The starting design is an antibody Fv set against a GFA family protein from an unclassified Mesorhizobium.

Target sequence: MLHKGSCHCGKVAFEFVAEVTDALRCNCSICARKGALLCAIPHESLTLHAWGDDLGTYSFGNRAIAHRFCRTCGIHPFAEDVREDGERNAYINLNCVSDLDRSTLSILDFDGRSA

Starting design: VH: QVQLQESGPGLVKPSETLSLTCTVSGGSVNARFQLWGWIRQPPGKGLEWIGSISSNSSPFYNPSLKSRVTISVDTSKNQFSLKMNSMTAADTAVYYCARQEILLRKPFFFLFTSAIDYWGQGTLVTVSS VL: QSALTQPPSVSGAPGQRVAISCTGSSANIGYDHDVHWYQQLPRTAPKLLIYGSDKRASGVPDRFSGSQSGTSASLVITGLQPEDEADYFCQSSYNFFLRLVFGTGTKVTVL

Here is the predicted structure of the unmutated complex.
């Protein structure tokens, strides 16, 4: 199923094809501050519609994940693996997906703070 | 060492509800990075995942069974349970309870996989009049 | 949810090498591409054999090995022994990592 989403102002928009029935809610420091509901997809399944100047990047720790955000409105619509060898994933903030009824999701509350 | 033991009736009438309980010993249903699951195997056939639950989250179900399955945890008894409504002959199977271990893959933070590292003995459930 | 495809059976003489394929589609070999393998001896519960596509579970002999490429995985048994006669199932996830899908199963016969 094709899904569409964006940041609040619309400058960072995206599409992806997936069956979205589950989400991860991690309590780690970055995820808690984003309030994100996460779904992982193969990176090649993500189509990004954003100008380069509109898209910011935040990384920390081992810097394995690039947390992407809209430079205008500050919303974090997705994150992605930095490394491109082997499997590469994108991590979609489902709160930014416009055509998804989030009340239908099965949510795993994951204790990432203790990991 | 963790052990899992299924309990419940071995015979269920058509249209009735199956109710199974799994008792966990040597570990806790509250343990981090673990889900507690049910898997079935019709005689002579393959394995079908029914669903899994953690003690602090909603359950996750096989979409083909979701409408008639409920999985729950009783932390005070260190048990988890399966209810399956509207049983038919096609539901005759050995039912296994299982521990689903969540594994953090490296070097990719936030990339996980899961496998069943402990299985119950299995209990045959026959659906017959 | 479709099962992962495995050959129904493979056979070999003692000491030989056998390989079992496990093939998914983009719908059911999930985002992490990890495949796990289970051995089920006759009239027993399955037990974990290989996890993370290539790591042996505790107590598993090194004649068992696993690999993965794309939407396919392989379990290889070298030096085949009579006690290896069993059913073997692969398992992956779909969607995130939470929902499990099993392979159709492969019976290994030792001649």
């Amino acid at each position: 199923m094709l899904h569409k989403g964006s940041c609040h102002c619309g400058k960072v928009a995206f599409e992806f094809v997936a069956e979205v029935t589950d989400a991860l809610r991690c309590n780690c420091s970055i995820c808690a501050r984003k309030g994100a509901l996460l779904c992982a997809i193969p990176h090649e399944s993500l189509t990004l519609h954003a100008w380069g100047d509109d898209l910011g990047t935040y990384s920390f720790g081992n810097r394995a994940i690039a947390h992407r955000f809209c430079r205008t409105c500050g919303i974090h619509p997705f994150a992605e693996d930095v490394r491109e060898d082997g499997e590469r994933n994108a991590y979609i903030n489902l709160n930014c997906v416009s055509d998804l009824d989030r009340s239908t999701l099965s949510i795993l509350d994951f204790d990432g703070r203790s990991a | 060492q963790v052990q899992l033991q299924e309990s419940g009736p071995g015979l269920v009438k058509p249209s009735e509800t199956l109710s199974l309980t799994c008792t966990v010993s040597g570990g806790s249903v509250n343990a981090r990075f673990q889900l507690w699951g049910w898997i079935r195997q019709p005689p002579g056939k393959g394995l079908e995942w029914i669903g899994s639950i953690s003690s602090n989250s909603s359950p996750f179900y096989n979409p083909s069974l979701k409408s008639r399955v409920t999985i729950s945890v009783d932390t005070s008894k260190n048990q988890f349970s399966l209810k399956m409504n509207s049983m038919t002959a096609a539901d005759t199977a050995v039912y296994y309870c299982a521990r689903q271990e969540i594994l953090l893959r490296k070097p990719f933070f936030f990339l996980f996989t899961s496998a069943i590292d402990y299985w119950g003995q299995g209990t045959l459930v026959t659906v017959s009049s | 949810q479709s099962a992962l495809t495995q050959p129904p059976s493979v056979s070999g003489a003692p000491g030989q090498r056998v390989a079992i394929s496990c093939t998914g589609s983009s719908a059911n070999i999930g985002y992490d591409h990890d495949v796990h393998w289970y051995q089920q001896l006759p009239r027993t519960a399955p037990k974990l054999l290989i996890y993370g596509s290539d790591k042996r579970a505790s107590g598993v002999p090194d004649r068992f090995s696993g690999s993965q490429s794309g939407t396919s995985a392989s379990l290889v048994i070298t030096g085949l022994q009579p006690e290896d006669e069993a059913d073997y199932f692969c398992q992956s996830s779909y969607n995130f990592f939470l929902r499990l899908v099993f392979g159709t199963g492969t019976k290994v016969t030792v001649l």

Numbering runs sequentially along each chain. Light-chain F96, F97 and L98 in CDR-L3 cover a patch of target strands that includes L24, A40 and L108, while light-chain R99 forms a salt bridge with target D22. The heavy chain brings CDR-H2 alongside target L108, CDR-H1 to the target's C-terminal end, and several CDR-H3 phenylalanines to target L24, C26, C31, I65 and F110.

All structures and binding outcomes here are predicted, not measured. Each trial modifies the best design so far, called the incumbent.

## Trial 1: light-chain F97->H

The predicted consequence of light-chain F97->H is preserved binding. The phenylalanine rests on target L24 and L108, whereas the histidine finds no stable partner. The binder shifts and CDR-H3 picks up contacts with target I65 and E87, which may offset the loss. The starting design remains the incumbent.

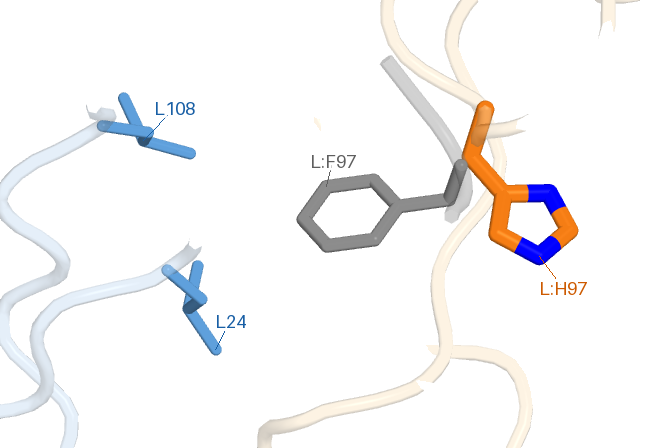
Light-chain F97->H beside target L24 and L108, with the old side chain in gray, the new one in orange and target residues in blue. Throughout, dashed lines are the polar contacts of just the one model drawn; the discussion ignores those that don't recur across predictions.

## Trial 2: heavy-chain F109->W

Modelled engagement of the target by the heavy-chain F109->W variant intensifies. The old ring touches target I65; the new one lies against target F60, and neighboring heavy-chain F110 takes over the I65 contact. Tryptophan's broader surface plausibly lets the loop cover more of this hydrophobic region. The change is carried forward.

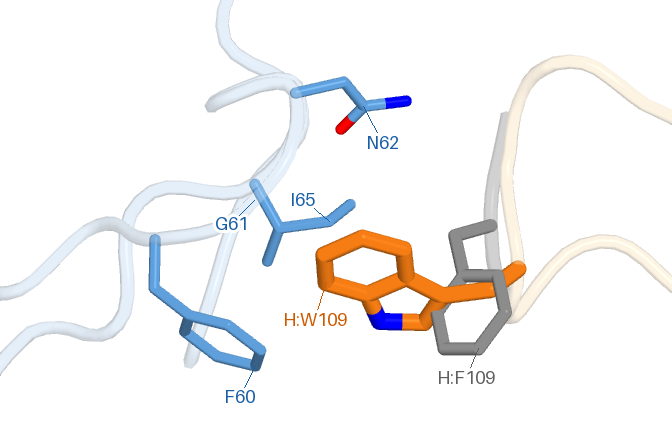
Heavy-chain F109->W with target F60, G61, N62 and I65.

## Trial 3: heavy-chain F33->N

Heavy-chain F33->N seems to leave predicted affinity intact. Phenylalanine contacts target F110, S114 and A115. Asparagine keeps only F110 of these but adds a hydrogen bond to the backbone of target D111, apparently an even trade of packing for polar contact. The incumbent stands.

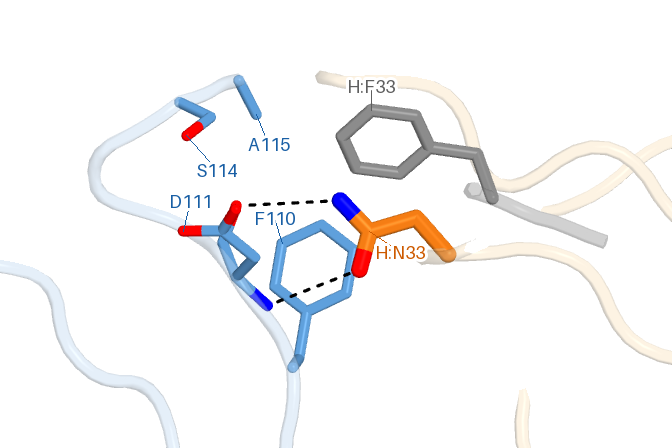
Heavy-chain F33->N with target F110, D111, S114 and A115.

## Trial 4: light-chain Y31->W

Light-chain Y31->W results in about the same computed binding. The tyrosine residue makes a hydrogen bond through its backbone to target N89, while tryptophan leans on target R83 instead. Light-chain H33 also loses touch with target E87. The larger ring appears to bring no net benefit and is not kept.

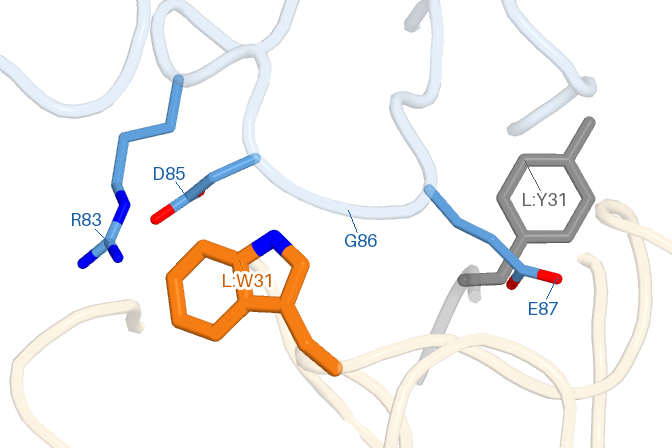
Light-chain Y31->W near target R83, D85, G86 and E87, with the old binder laid onto the new pose.

## Trial 5: heavy-chain L35->F

Predicted engagement by the heavy-chain L35->F variant persists essentially unchanged. Leucine only grazes target L108, and phenylalanine reaches far enough to sit against it. However, hydrogen bonds to target T104 and S106 disappear, as does the salt bridge from light-chain R99 to target D22. Those losses may cancel the local gain, and the incumbent stays.

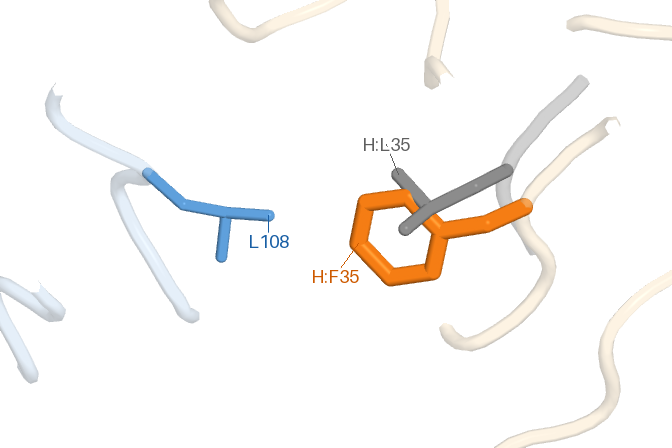
Heavy-chain L35->F next to target L108.

## Trial 6: light-chain R99->N

Light-chain R99->N seems to diminish predicted affinity sharply. In the incumbent, arginine forms salt bridges with target E19 and D22, plus hydrogen bonds to target T21 and the E19 backbone. With asparagine, the binder cannot be placed reliably at all. A short, neutral side chain probably lacks both the reach and the charge for this acidic patch, so arginine stays.

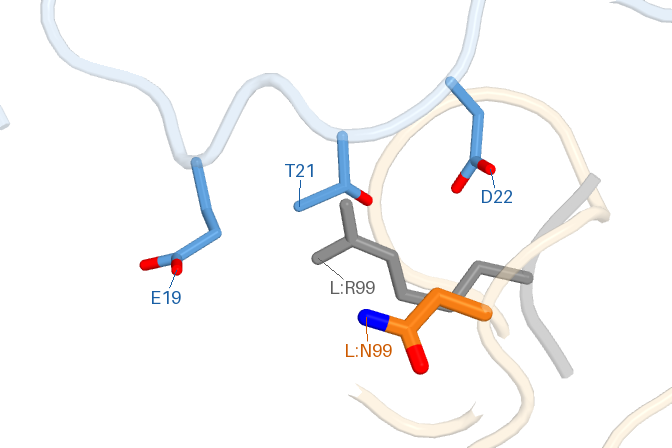
Light-chain R99->N with target E19, T21 and D22.

## Trial 7: heavy-chain F112->L

The computed consequence of heavy-chain F112->L is strengthened binding. Phenylalanine touches target L24 and F110, and leucine retains only the latter. Meanwhile heavy-chain W109 gains contacts with target L24, L38 and F110, suggesting that a smaller neighbor gives the tryptophan room to settle. This change joins F109->W in the incumbent.

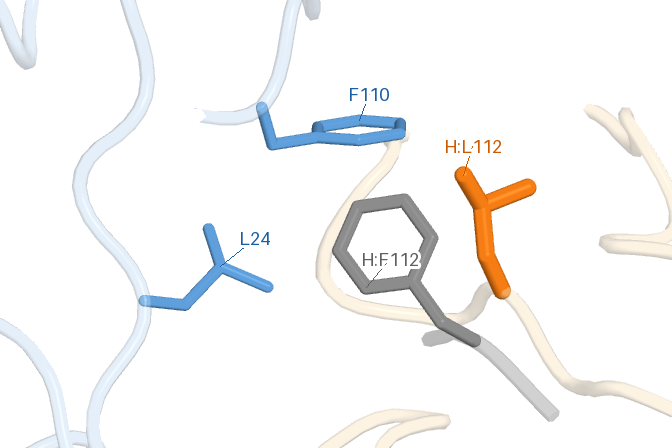
Heavy-chain F112->L with target L24 and F110.

## Trial 8: light-chain Y31->R

Modelled engagement by the light-chain Y31->R variant wanes. Tyrosine lies against target E87; arginine touches both E87 and target P42, yet forms no salt bridge. Elsewhere, heavy-chain W109 loses target L24 and L38. Since tryptophan is tolerated at light-chain position 31, an aromatic ring there may help seat the wider interface. Tyrosine is retained.

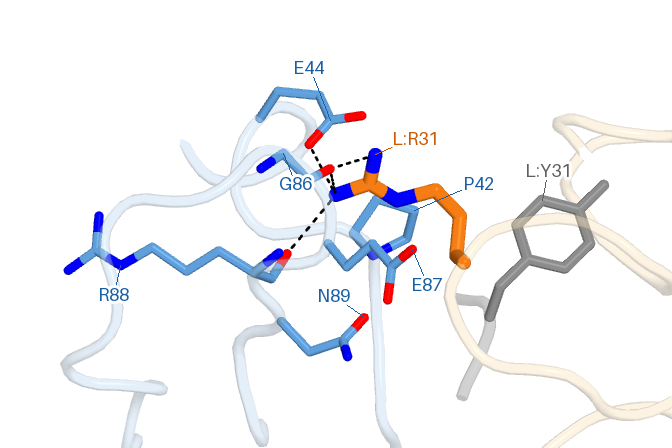
Light-chain Y31->R among target P42, E44, E87 and N89.

## Trial 9: heavy-chain L35->A

Heavy-chain L35->A appears to cut predicted affinity steeply. The faint contact with target L108 vanishes and the binder moves, taking heavy-chain W109 off target L24 and C31 and bringing light-chain D32 near the like-charged target E87. Leucine and phenylalanine both serve here, so their bulk may support the surrounding loops. The change is dropped.

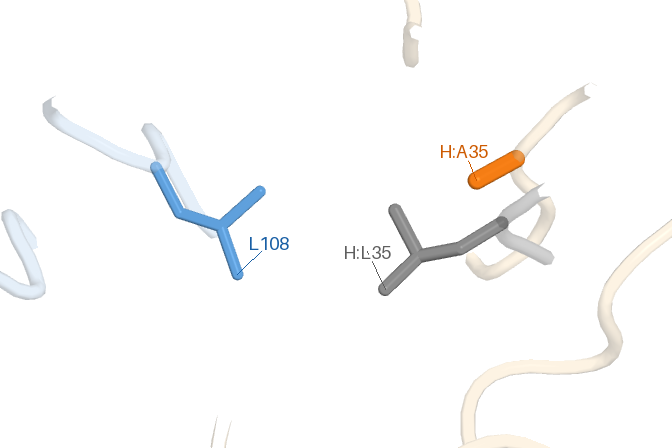
Heavy-chain L35->A next to target L108.

## Trial 10: heavy-chain S58->L and light-chain F96->Y

Together, heavy-chain S58->L and light-chain F96->Y lead to much weaker predicted binding. Serine's hydrogen bond to the backbone of target I107 is lost, and leucine makes no lasting contact in its place. The phenylalanine nestles among target L24, L38, C39, A40 and Y91, but tyrosine keeps only A40 as the binder shifts. An added hydroxyl may suit that largely nonpolar site poorly, though either change could be responsible. Neither is kept.

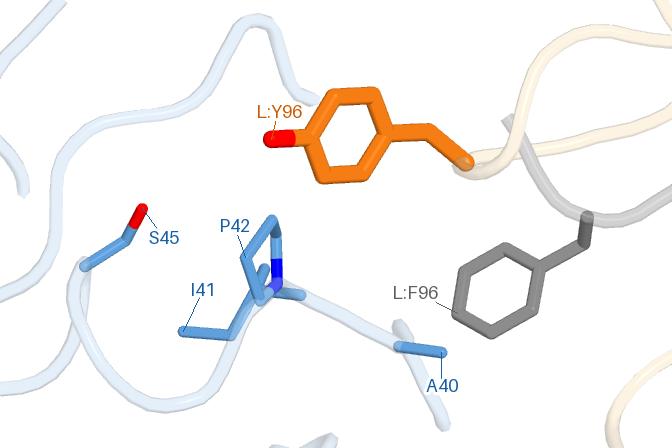
Light-chain F96->Y near target A40, I41, P42 and S45, with the old binder laid onto the new pose.

## Trial 11: light-chain G30->S and N95->I

With light-chain G30->S and N95->I, computed engagement declines. Position 30 just brushes target E87 either way. Asparagine 95 touches target C39 and hydrogen-bonds to the backbone of target D22 and A40, whereas isoleucine, whose side chain cannot make such bonds, merely skims A40. That is the likelier cause, although the changes are not tested separately. The incumbent holds.

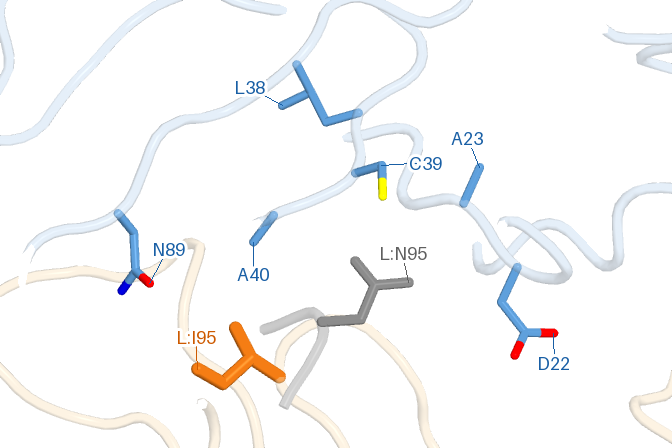
Light-chain N95->I with target D22, A23, C39 and A40.

## Trial 12: heavy-chain W109->G

Heavy-chain W109->G seems to lower predicted affinity. In the incumbent, tryptophan spreads across target L24, C26, C28, C31, L38 and F110. Glycine has no side chain to offer and holds none of these contacts, so lost hydrophobic packing is the natural explanation. Tryptophan stays.

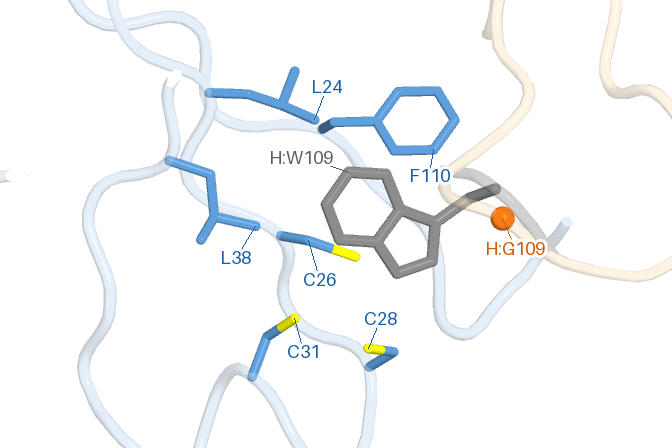
Heavy-chain W109->G with target L24, C26, C28, C31, L38 and F110.

## Trial 13: heavy-chain W109->Y and light-chain I29->V

The expected consequence of heavy-chain W109->Y with light-chain I29->V is weakened binding. Tyrosine exchanges the tryptophan's broad packing for a hydrogen bond to the backbone of target G112, and the binder repositions. Light-chain residue 29 has no consistent target contact in either form. The result fits a preference for tryptophan, but an indirect effect of the valine cannot be excluded. Both changes are set aside.

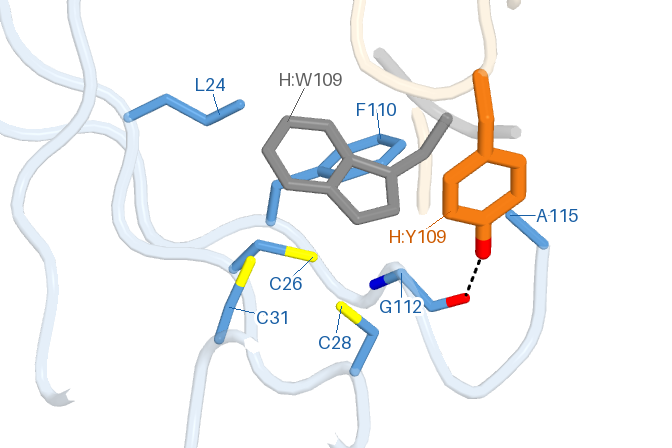
Heavy-chain W109->Y with target L24, C26, C28, C31, F110 and G112.

## Trial 14: heavy-chain S57->G and F60->L

Predicted engagement by the variant carrying heavy-chain S57->G and F60->L intensifies. Glycine gives up serine's contact with target L108, while leucine keeps phenylalanine's contact with L108 and adds target D22. Heavy-chain L35 and P63 close onto target L108 and T21 respectively, although heavy-chain W109 lets go of target L24 and F110. A slimmer CDR-H2 may fit these strands better, but neither change can be credited alone. Both are carried forward.

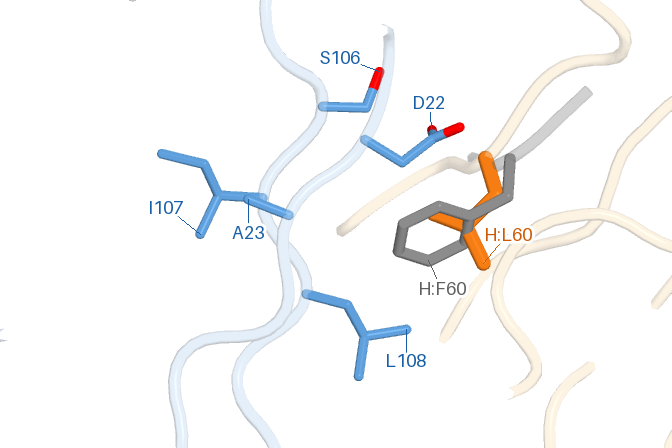
Heavy-chain F60->L with target D22, A23, S106, I107 and L108.

## Trial 15: light-chain F97->S

Light-chain F97->S seems to diminish computed affinity greatly. Phenylalanine lies across target L24, L108 and F110; serine instead hydrogen-bonds to target D22. The binder shifts, and heavy-chain L35 comes away from target L108. Histidine is tolerated in the starting design without stable contacts, so ring-sized bulk may matter more than any particular contact, or the position may have grown more important as the design changed. Phenylalanine stays.

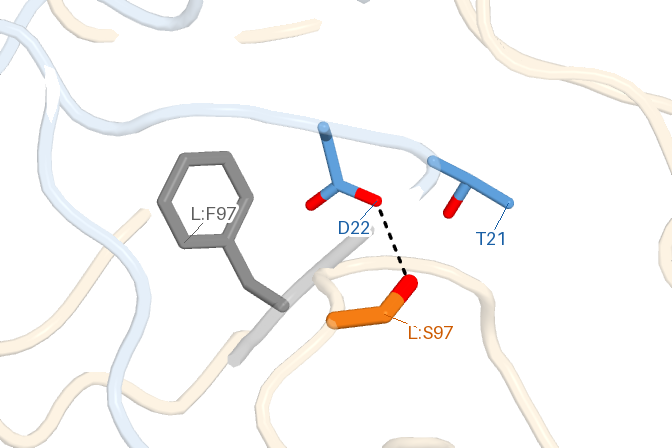
Light-chain F97->S near target T21 and D22, with the old binder laid onto the new pose.

## The resulting design

The best design overall carries heavy-chain S57->G, F60->L, F109->W and F112->L, with the light chain unaltered. It is predicted to bind far better than the start, with moderate confidence in the modelled interface.

Final design: VH: QVQLQESGPGLVKPSETLSLTCTVSGGSVNARFQLWGWIRQPPGKGLEWIGSISSNGSPLYNPSLKSRVTISVDTSKNQFSLKMNSMTAADTAVYYCARQEILLRKPFWFLLTSAIDYWGQGTLVTVSS VL: QSALTQPPSVSGAPGQRVAISCTGSSANIGYDHDVHWYQQLPRTAPKLLIYGSDKRASGVPDRFSGSQSGTSASLVITGLQPEDEADYFCQSSYNFFLRLVFGTGTKVTVL

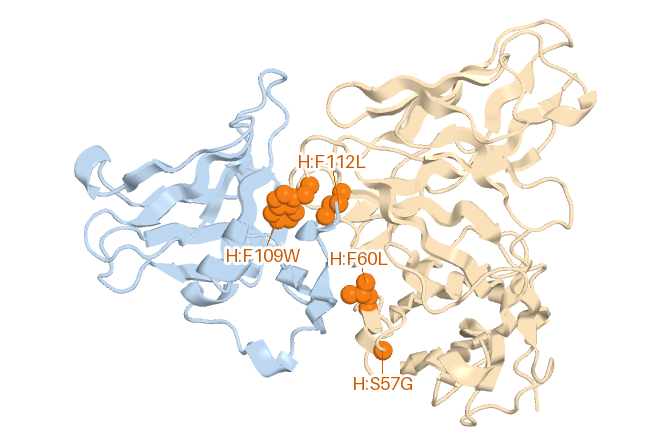
The final complex, with the target in pale blue, the binder in pale orange and side chains that differ from the start as orange spheres.

Against this target, the predictions favor a hydrophobic center with polar anchors beside it. Light-chain F96, F97 and L98 cover the surface around target L24 and L108, and tryptophan is the best residue tried at heavy-chain 109, facing target C26, C28, C31 and L38. Light-chain 99 appears to need a long, positive side chain for the acidic patch around target E19. Paired changes suggest, less firmly, keeping the hydrogen-bonding side chains of light-chain N95 and heavy-chain S58.

Around that center, size is best judged position by position. The predictions favor leucine over phenylalanine at heavy-chain 112, and glycine at heavy-chain 57 together with leucine at 60. They disfavor very small residues at heavy-chain 35 and 109 or light-chain 97, and arginine in place of the aromatic ring at light-chain 31. Above all, they argue against trimming a side chain simply because it makes little contact, since it may be holding its neighbors in place.